# Side chains at a minibinder's interface with GlcG protein

Target, GlcG protein: MAGKVFRSSVKISRAQARQIVDGAFAMARARDMDPLTAFVMDGGGNMIAAEREDGCAPLRLPVSRGKAFAALGNGASSRTVGERNELRPAFLASVAAAADGQFVPVAGGVLILDLNDEVIGAVGISGASSDEDEQVAIAGIEAAGFKVGTAPD

Starting minibinder: SRAMKELQEKIIELFNGVVKGFALVVEAGDAKQEKLAEKAEEYFERIKALGRKLKAKGKVDEEIQEDFEELKEDMEELIEQLEEYAEELAAQ

This is the structural model for those sequences.
């Protein structure tokens, strides 16, 4: 008989990650945006859910993951990370290499916060303009009942 | 078209109303909030389907208008339920 295993801790369930993706895609379809890819990761940078809408180009998957991880790894939205470092392109390229390409410091990656404003995950979206990607990532997180993190006060 | 833009704006307004409703109860984190979130997921699926129909047809026809009116009634009921729950939480 197969042995039992210990369970990993869960702060964002699969069902909750699905809610985030569904909310983001509902807003995208209501706005008639280009097809998107969404990537939801936990606080360790592990995938919980990823989904590509029909017609979205395949490069959007690693880009959406890279937006999410840029946010998670730096404790601020991927927009904020990019803006803070806009005059340091060589540094940003070095960070991207160190992260094995999981670093896309433009809008579309936002943090998922718990009720205590602690980071429990991130969402990255790619497929439309970066501003639009960010707007629907925020909408998805809020539609699932989580708080959004972009930049601390 | 003007009719399509007006319908899209109404759908976005309903979506934002649901989001604001969940923000009112975000700290509850309980089974009641979870059941209301499951209703929202169903309605989000219908928003996606309606958006695709609008794009494919390029116009607002009778089918799209009927689908929207049904969705609107359901989403308005959900918003009301969220507001009512928020009032219950505030009274504690």
């Amino acid at each position: 008989m197969a042995g039992k295993v210990f369970r990993s801790s869960v702060k964002i369930s699969r069902a909750q990650a699905r809610q985030i993706v569904d909310g983001a895609f509902a807003m995208a379809r209501a706005r008639d945006m280009d097809p998107l890819t969404a990537f939801v990761m936990d606080g360790g940078g592990n995938m919980i859910a990823a989904e590509r809408e029909d017609g979205c180009a395949p490069l959007r998957l690693p880009v959406s993951r890279g937006k999410a991880f840029a946010a998670l790894g730096n404790g601020a939205s991927s927009r904020t990370v990019g803006e803070r470092n806009e005059l340091r392109p060589a540094f940003l390229a070095s960070v991207a290499a160190a992260a094995d390409g999981q670093f896309v410091p433009v809008a579309g990656g936002v943090l998922i916060l718990d009720l205590n404003d602690e980071v429990i995950g991130a969402v990255g979206i790619s497929g439309a303009s970066s501003d639009e990607d960010e707007q629907v990532a925020i909408a998805g997180i809020e539609a699932a009942g989580f708080k959004v993190g972009t930049a601390p006060d | 078209s003007r009719a399509m833009k007006e319908l899209q704006e109404k759908i976005i307004e309903l979506f934002n109303g649901v989001v604001k409703g969940f923000a009112l109860v975000v700290e509850a984190g309980d089974a009641k909030q979870e059941k209301l979130a499951e209703k929202a997921e169903e309605y989000f699926e219908r928003i996606k389907a309606l958006g695709r129909k609008l794009k494919a047809k390029g116009k607002v026809d009778e089918e799209i208008q009927e689908d929207f009116e049904e969705l609107k009634e359901d989403m308005e009921e959900l918003i009301e339920q969220l507001e009512e729950y928020a009032e219950e939480l505030a009274a504690q």

Every structure and binding outcome described here is computed, not measured.

## The faces of the binder's helices

Engineered into the starting design, our first running best, F44E loosens predicted binding. F44, on the binder's second helix, lies against target D22, G23, A26 and A143, whereas the glutamate variant cannot be placed reliably. The replacement probably leaves those small residues uncovered while bringing a negative charge toward D22.

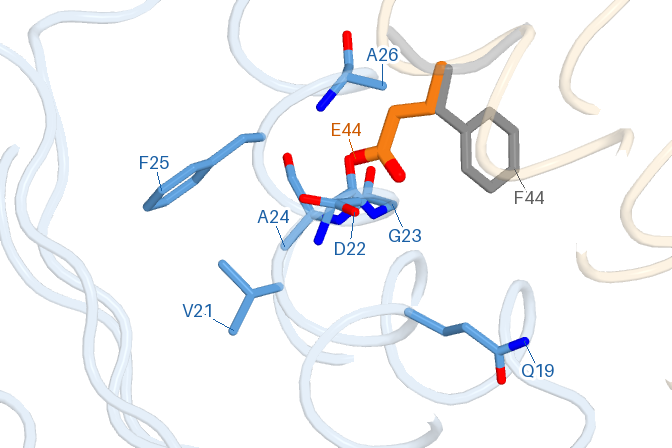
F44E overlaid on the earlier pose, with the old side chain gray, the new one orange, and target residues including D22, G23 and A26 blue. Throughout, dashed lines are the polar contacts of just the one model drawn; the text goes by what most predictions agree on, which may be fewer bonds.

Predicted affinity for I47F is compromised. Binder I47, a turn further along, rests on target A26; with phenylalanine, no convincing complex emerges. Both side chains are hydrophobic, so the likely difficulty is the ring's size and shape.

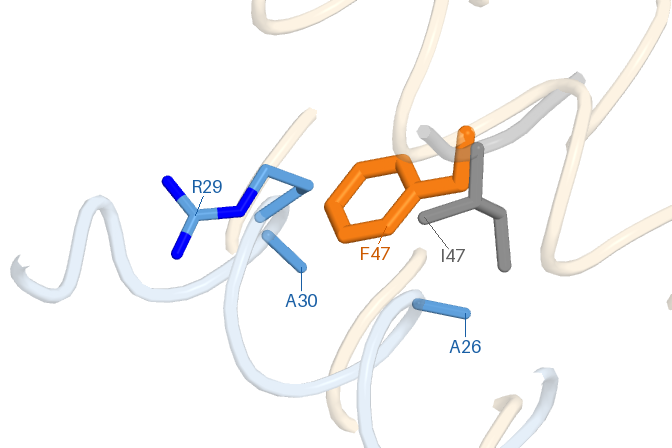
I47F overlaid on the earlier pose, beside target A26, R29 and A30.

F22W on the binder sends modelled binding down against the running best. F22, on the first helix, only grazes target A143, and the tryptophan variant has no dependable placement. A light contact need not mean there is room for a larger ring.

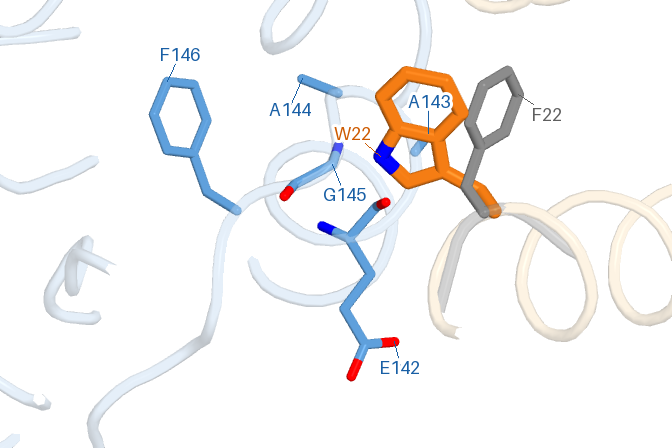
F22W overlaid on the earlier pose, near target A143, A144 and G145.

Here is the prediction for F15H: binding is down. On the binder's first helix, F15 covers target G23, M27, A139 and A143, a largely nonpolar patch. Histidine leaves the docking uncertain, plausibly because its polar ring would shed water without finding hydrogen-bond partners.

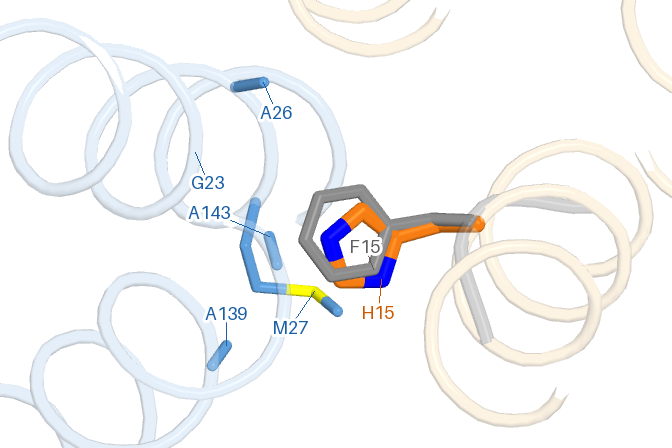
F15H overlaid on the earlier pose, among target G23, M27, A139 and A143.

Consider I12N. Relative to the running best, expected affinity is lowered. Binder I12, also on the first helix, meets target M27, while the variant finds no clear binding position. A small polar amide is presumably a poorer neighbour for methionine.

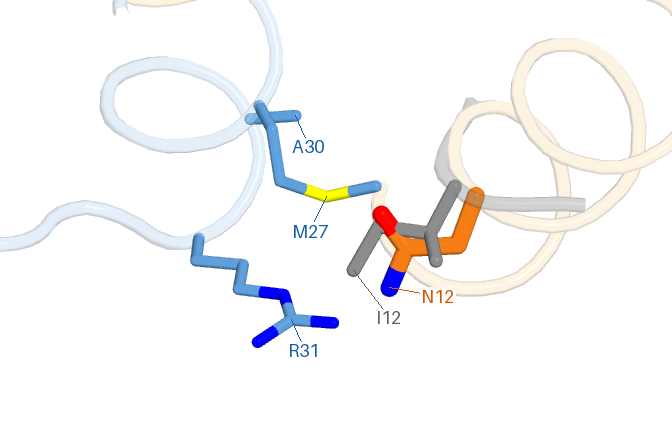
I12N overlaid on the earlier pose, near target M27, A30 and R31.

Introduced into the running best, K48W loosens computed binding. K48, on the binder's second helix, forms a salt bridge with target D22 and runs alongside F25, A26 and R29. Tryptophan yields no trustworthy pose. Either lost charge or added bulk could matter, and this variant alone cannot separate them.

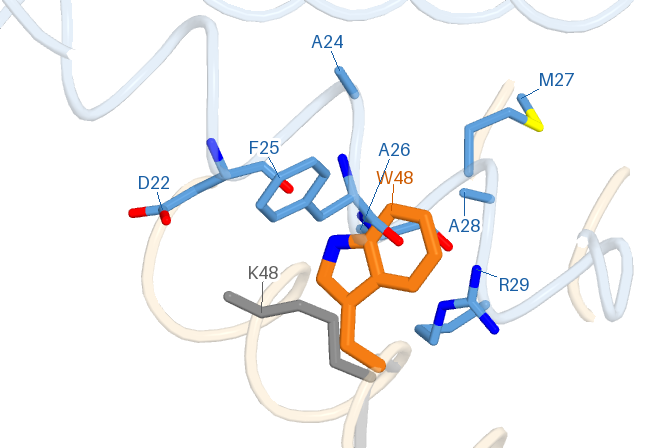
K48W overlaid on the earlier pose, beside target D22, F25, A26 and R29.

## The binder's loop

For E27V, predicted affinity is compromised. E27 in the binder's loop leans on target L115, but the valine variant cannot be docked with confidence. Valine may look like a natural partner for leucine, yet its short, branched side chain might lack the reach or disturb the loop.

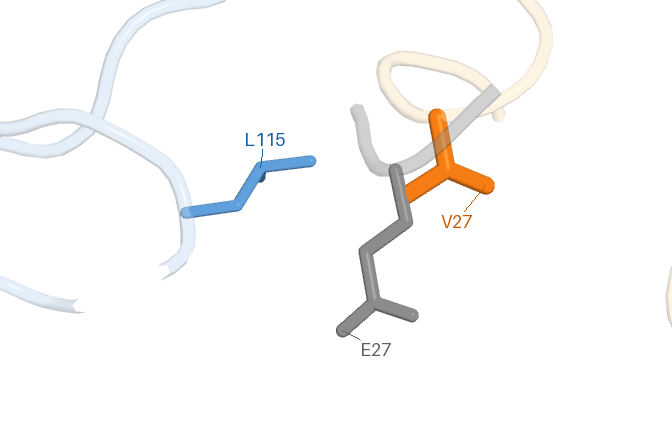
E27V beside target L115.

With E27Y on the binder, modelled binding is down against the running best. The contact with target L115 again gives way to an uncertain pose. Since neither a small nor a large uncharged replacement helps, glutamate's flexibility or charge may matter, though the contacts do not say which. The starting design remains the running best.

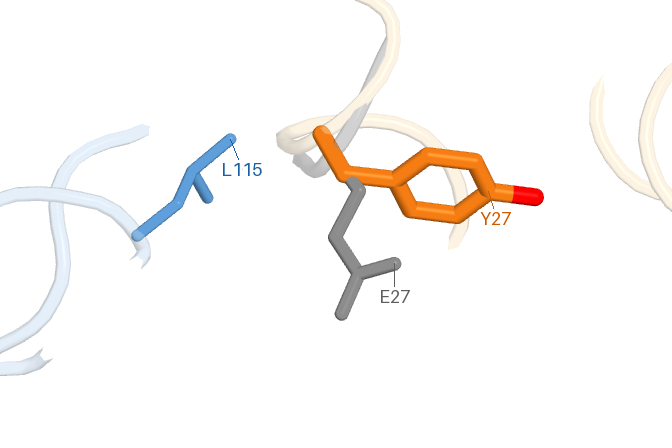
E27Y overlaid on the earlier pose, beside target L115.

## Helix positions near target D22 and A30

The prediction for E41N is that binding is up. E41, on the binder's second helix, holds a negative charge near target D22. Neutral asparagine instead brushes target A15, R18, Q19 and D22, and binder V26 gains contact with target F146. Relief of repulsion by a compact side chain is a reasonable explanation. E41N is carried forward.

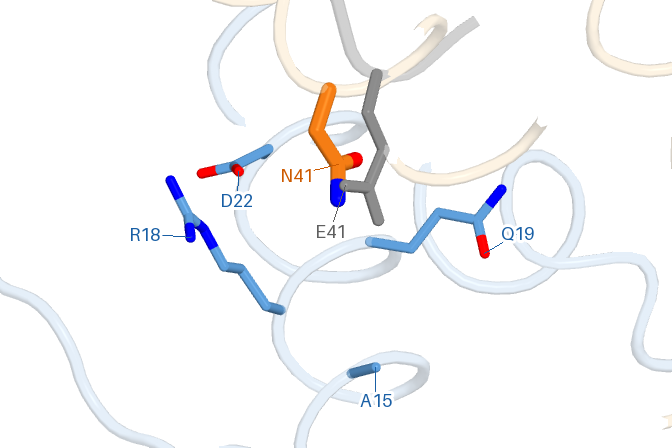
E41N among target A15, R18, Q19 and D22.

Consider Q8I. Relative to the running best, expected affinity is greatly raised. On the binder's first helix, Q8 lightly touches target A30 and D32, while isoleucine skims only A30, a small change for so large an effect.

Elsewhere, binder V26 gains a backbone hydrogen bond to target Q16 and contact with L115, although binder E27 approaches the like-charged target D114. Binder I12 and V19 lose their respective contacts with target M27 and A143. The benefit may therefore come from the interface settling differently. Q8I joins E41N in the running best.

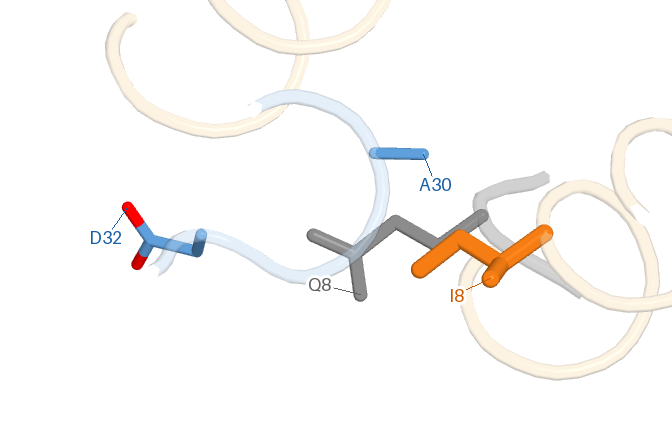
Q8I near target A30 and D32.

Engineered into the running best, E45R roughly preserves predicted binding. Binder E45, on the second helix, sits near the like charge of target D22. Arginine turns this into a salt bridge, and binder F22 gains contact with target A144. The bridge may earn little because water competes for both charges. E45 stays.

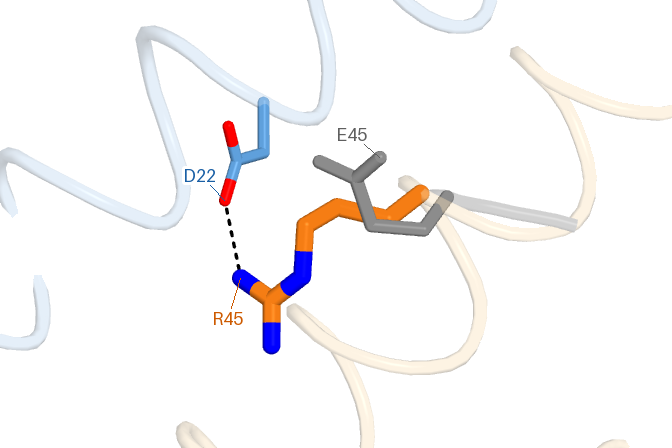
E45R beside target D22.

Computed affinity for F44L is severely compromised. The binder's phenylalanine spans target D22, G23, A26 and A143, and leucine gives no reliable complex. Taken with F44E, this suggests that the site needs the broad, flat ring, and that hydrophobicity alone is insufficient.

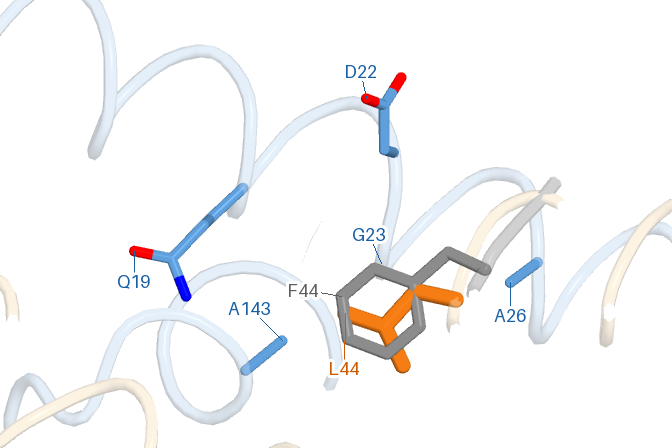
F44L overlaid on the earlier pose, against target D22, G23, A26 and A143.

## Contacts around target G145 and R29

V26N on the binder sends modelled binding far below the running best. In the loop, V26 nestles against target L115, G145 and F146, with a backbone hydrogen bond to Q16. Asparagine keeps L115 and G145 and bonds to the G145 backbone, but gives up F146 and Q16.

Binder E27 also loses its hydrogen bond to the backbone of target L115, and binder A37 leaves target Q19. In return, binder V19 regains target A143 and E27 moves clear of target D114. These gains apparently cannot replace the nonpolar fit of valine and the contacts around it.

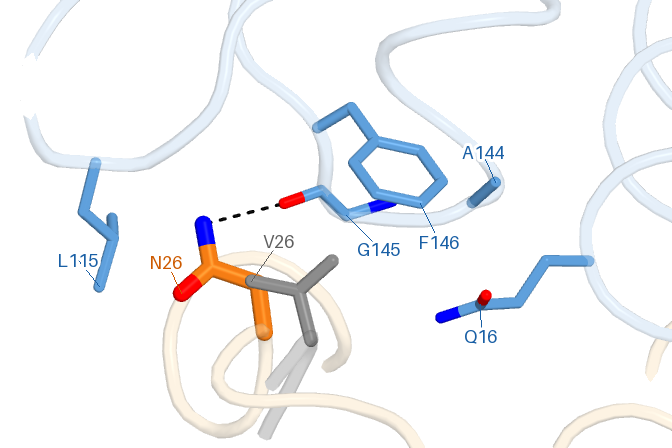
V26N among target Q16, L115, G145 and F146.

Here is the prediction for K48A: binding is up. In the running best, binder K48 still lies along target F25, A26 and R29, but no longer bridges to D22. Alanine retains only R29, so added contacts do not explain the gain. It favors a helix and removes a positive charge near that arginine, either of which could help. The result also points to bulk as the likelier problem with K48W. K48A is carried forward.

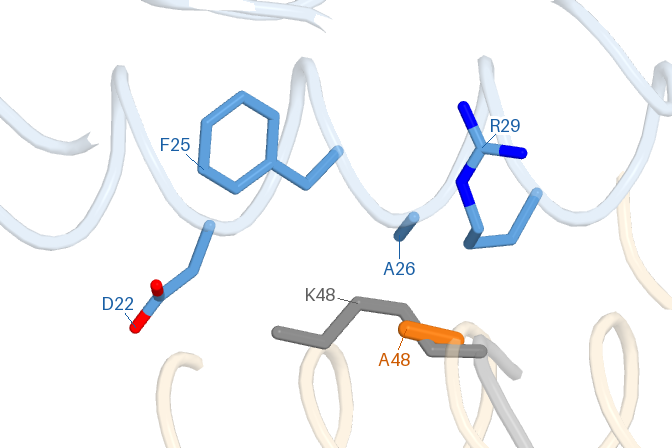
K48A beside target D22, F25, A26 and R29.

Consider A23D. Relative to the running best, expected affinity is sharply lowered. Binder A23, on the first helix, just reaches target G145, and the aspartate variant has no credible placement. This spot probably cannot accommodate a larger, charged group with no partner to offset it.

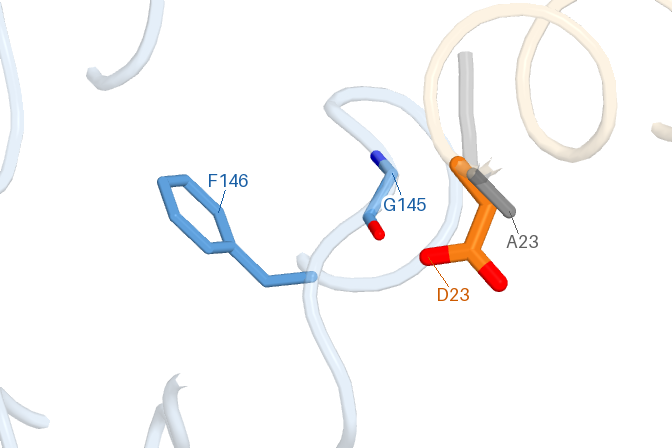
A23D overlaid on the earlier pose, near target G145 and F146.

## Contacts along the target helix from Q19 to M27

Introduced into the running best, F22Y greatly loosens predicted binding. Binder F22 now sits against target Q19 and A144, while tyrosine leaves the complex unresolved. Only a hydroxyl is added, so together with F22W this suggests little tolerance for a larger or more polar ring.

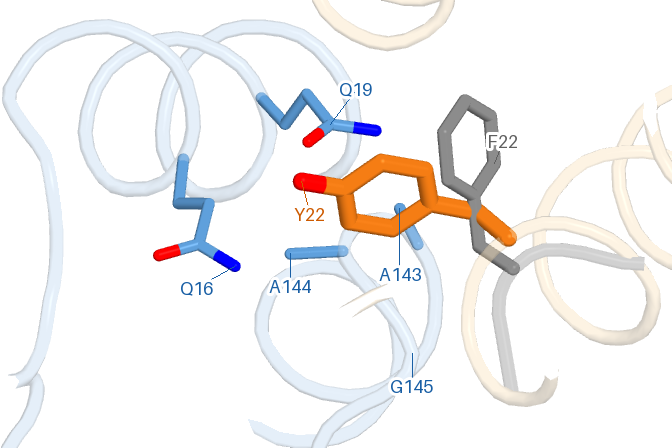
F22Y overlaid on the earlier pose, near target Q16, Q19 and A144.

For F15Y, computed affinity is severely compromised. Binder F15 covers target G23, M27, A139 and A143, but tyrosine keeps no consistent target contact and the binder shifts position. As with histidine, a polar group seems poorly suited to that patch.

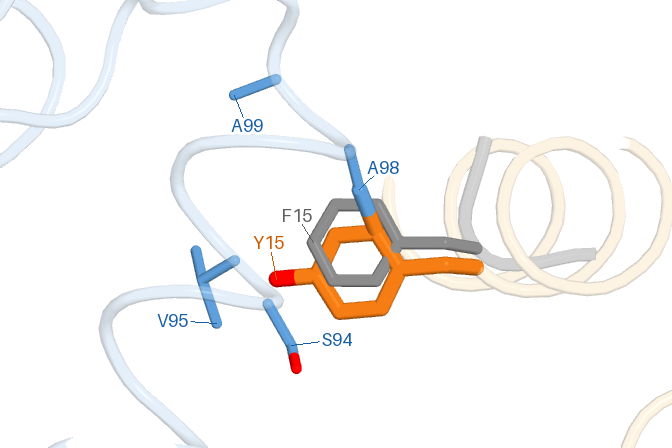
F15Y with the old binder overlaid on the new pose, near target S94, V95, A98 and A99.

With N41Q on the binder, modelled binding is far down against the running best. N41 by now fits against target R18 and Q19 and hydrogen-bonds to the Q19 backbone. The glutamine variant cannot be positioned with any certainty. Its extra methylene probably carries the same amide out of alignment, implying that length matters here as well as charge.

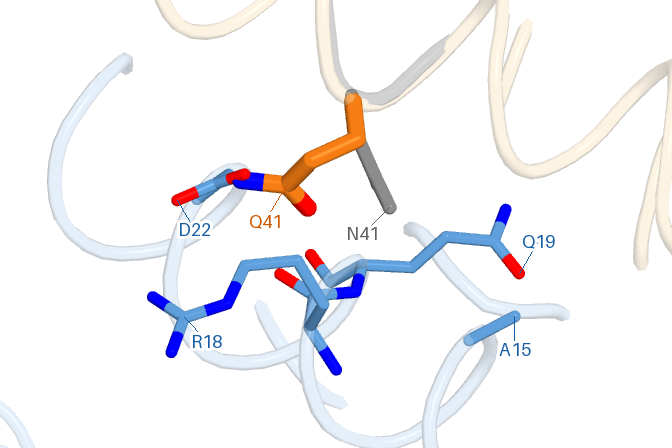
N41Q overlaid on the earlier pose, among target A15, R18, Q19 and D22.

## The interface as a whole

The best design overall carries Q8I/E41N/K48A. It is predicted to bind far better than the start, and its interface is modelled with confidence.

Final minibinder: SRAMKELIEKIIELFNGVVKGFALVVEAGDAKQEKLAEKANEYFERIAALGRKLKAKGKVDEEIQEDFEELKEDMEELIEQLEEYAEELAAQ

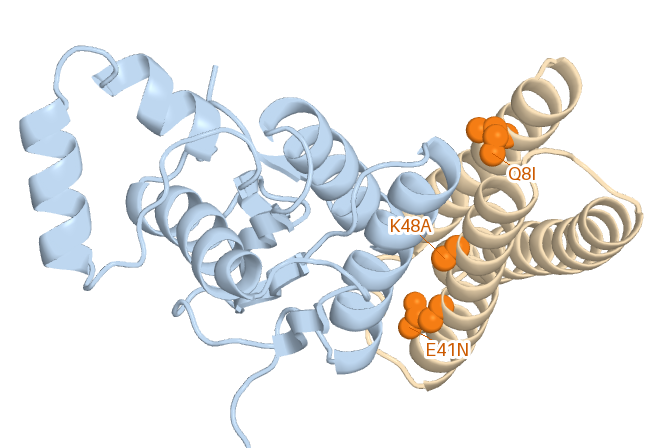
The final complex, with the target pale blue, the binder pale orange, and side chains that differ from the start shown as orange spheres.

The predictions favor a binder built around phenylalanines: F15 over target G23, M27, A139 and A143, F44 over target D22, G23 and A143, and F22 against target Q19 and A144. In the binder's loop, they favor nonpolar V26 against target L115, G145 and F146, with glutamate kept at binder position 27.

Around these, the preferred binder residues are isoleucine at 8 and 47, facing target A30 and A26, isoleucine over asparagine at 12, alanine at 23 and 48, and a short, neutral asparagine at 41 to meet the backbone of target Q19. A salt bridge from binder position 45 brings no clear predicted advantage. On the binder, the predictions argue against polar or reshaped replacements for the phenylalanines, an amide at 26, large rings at 47 and 48, acidic residues at 23, 41 and 44, and a longer amide at 41.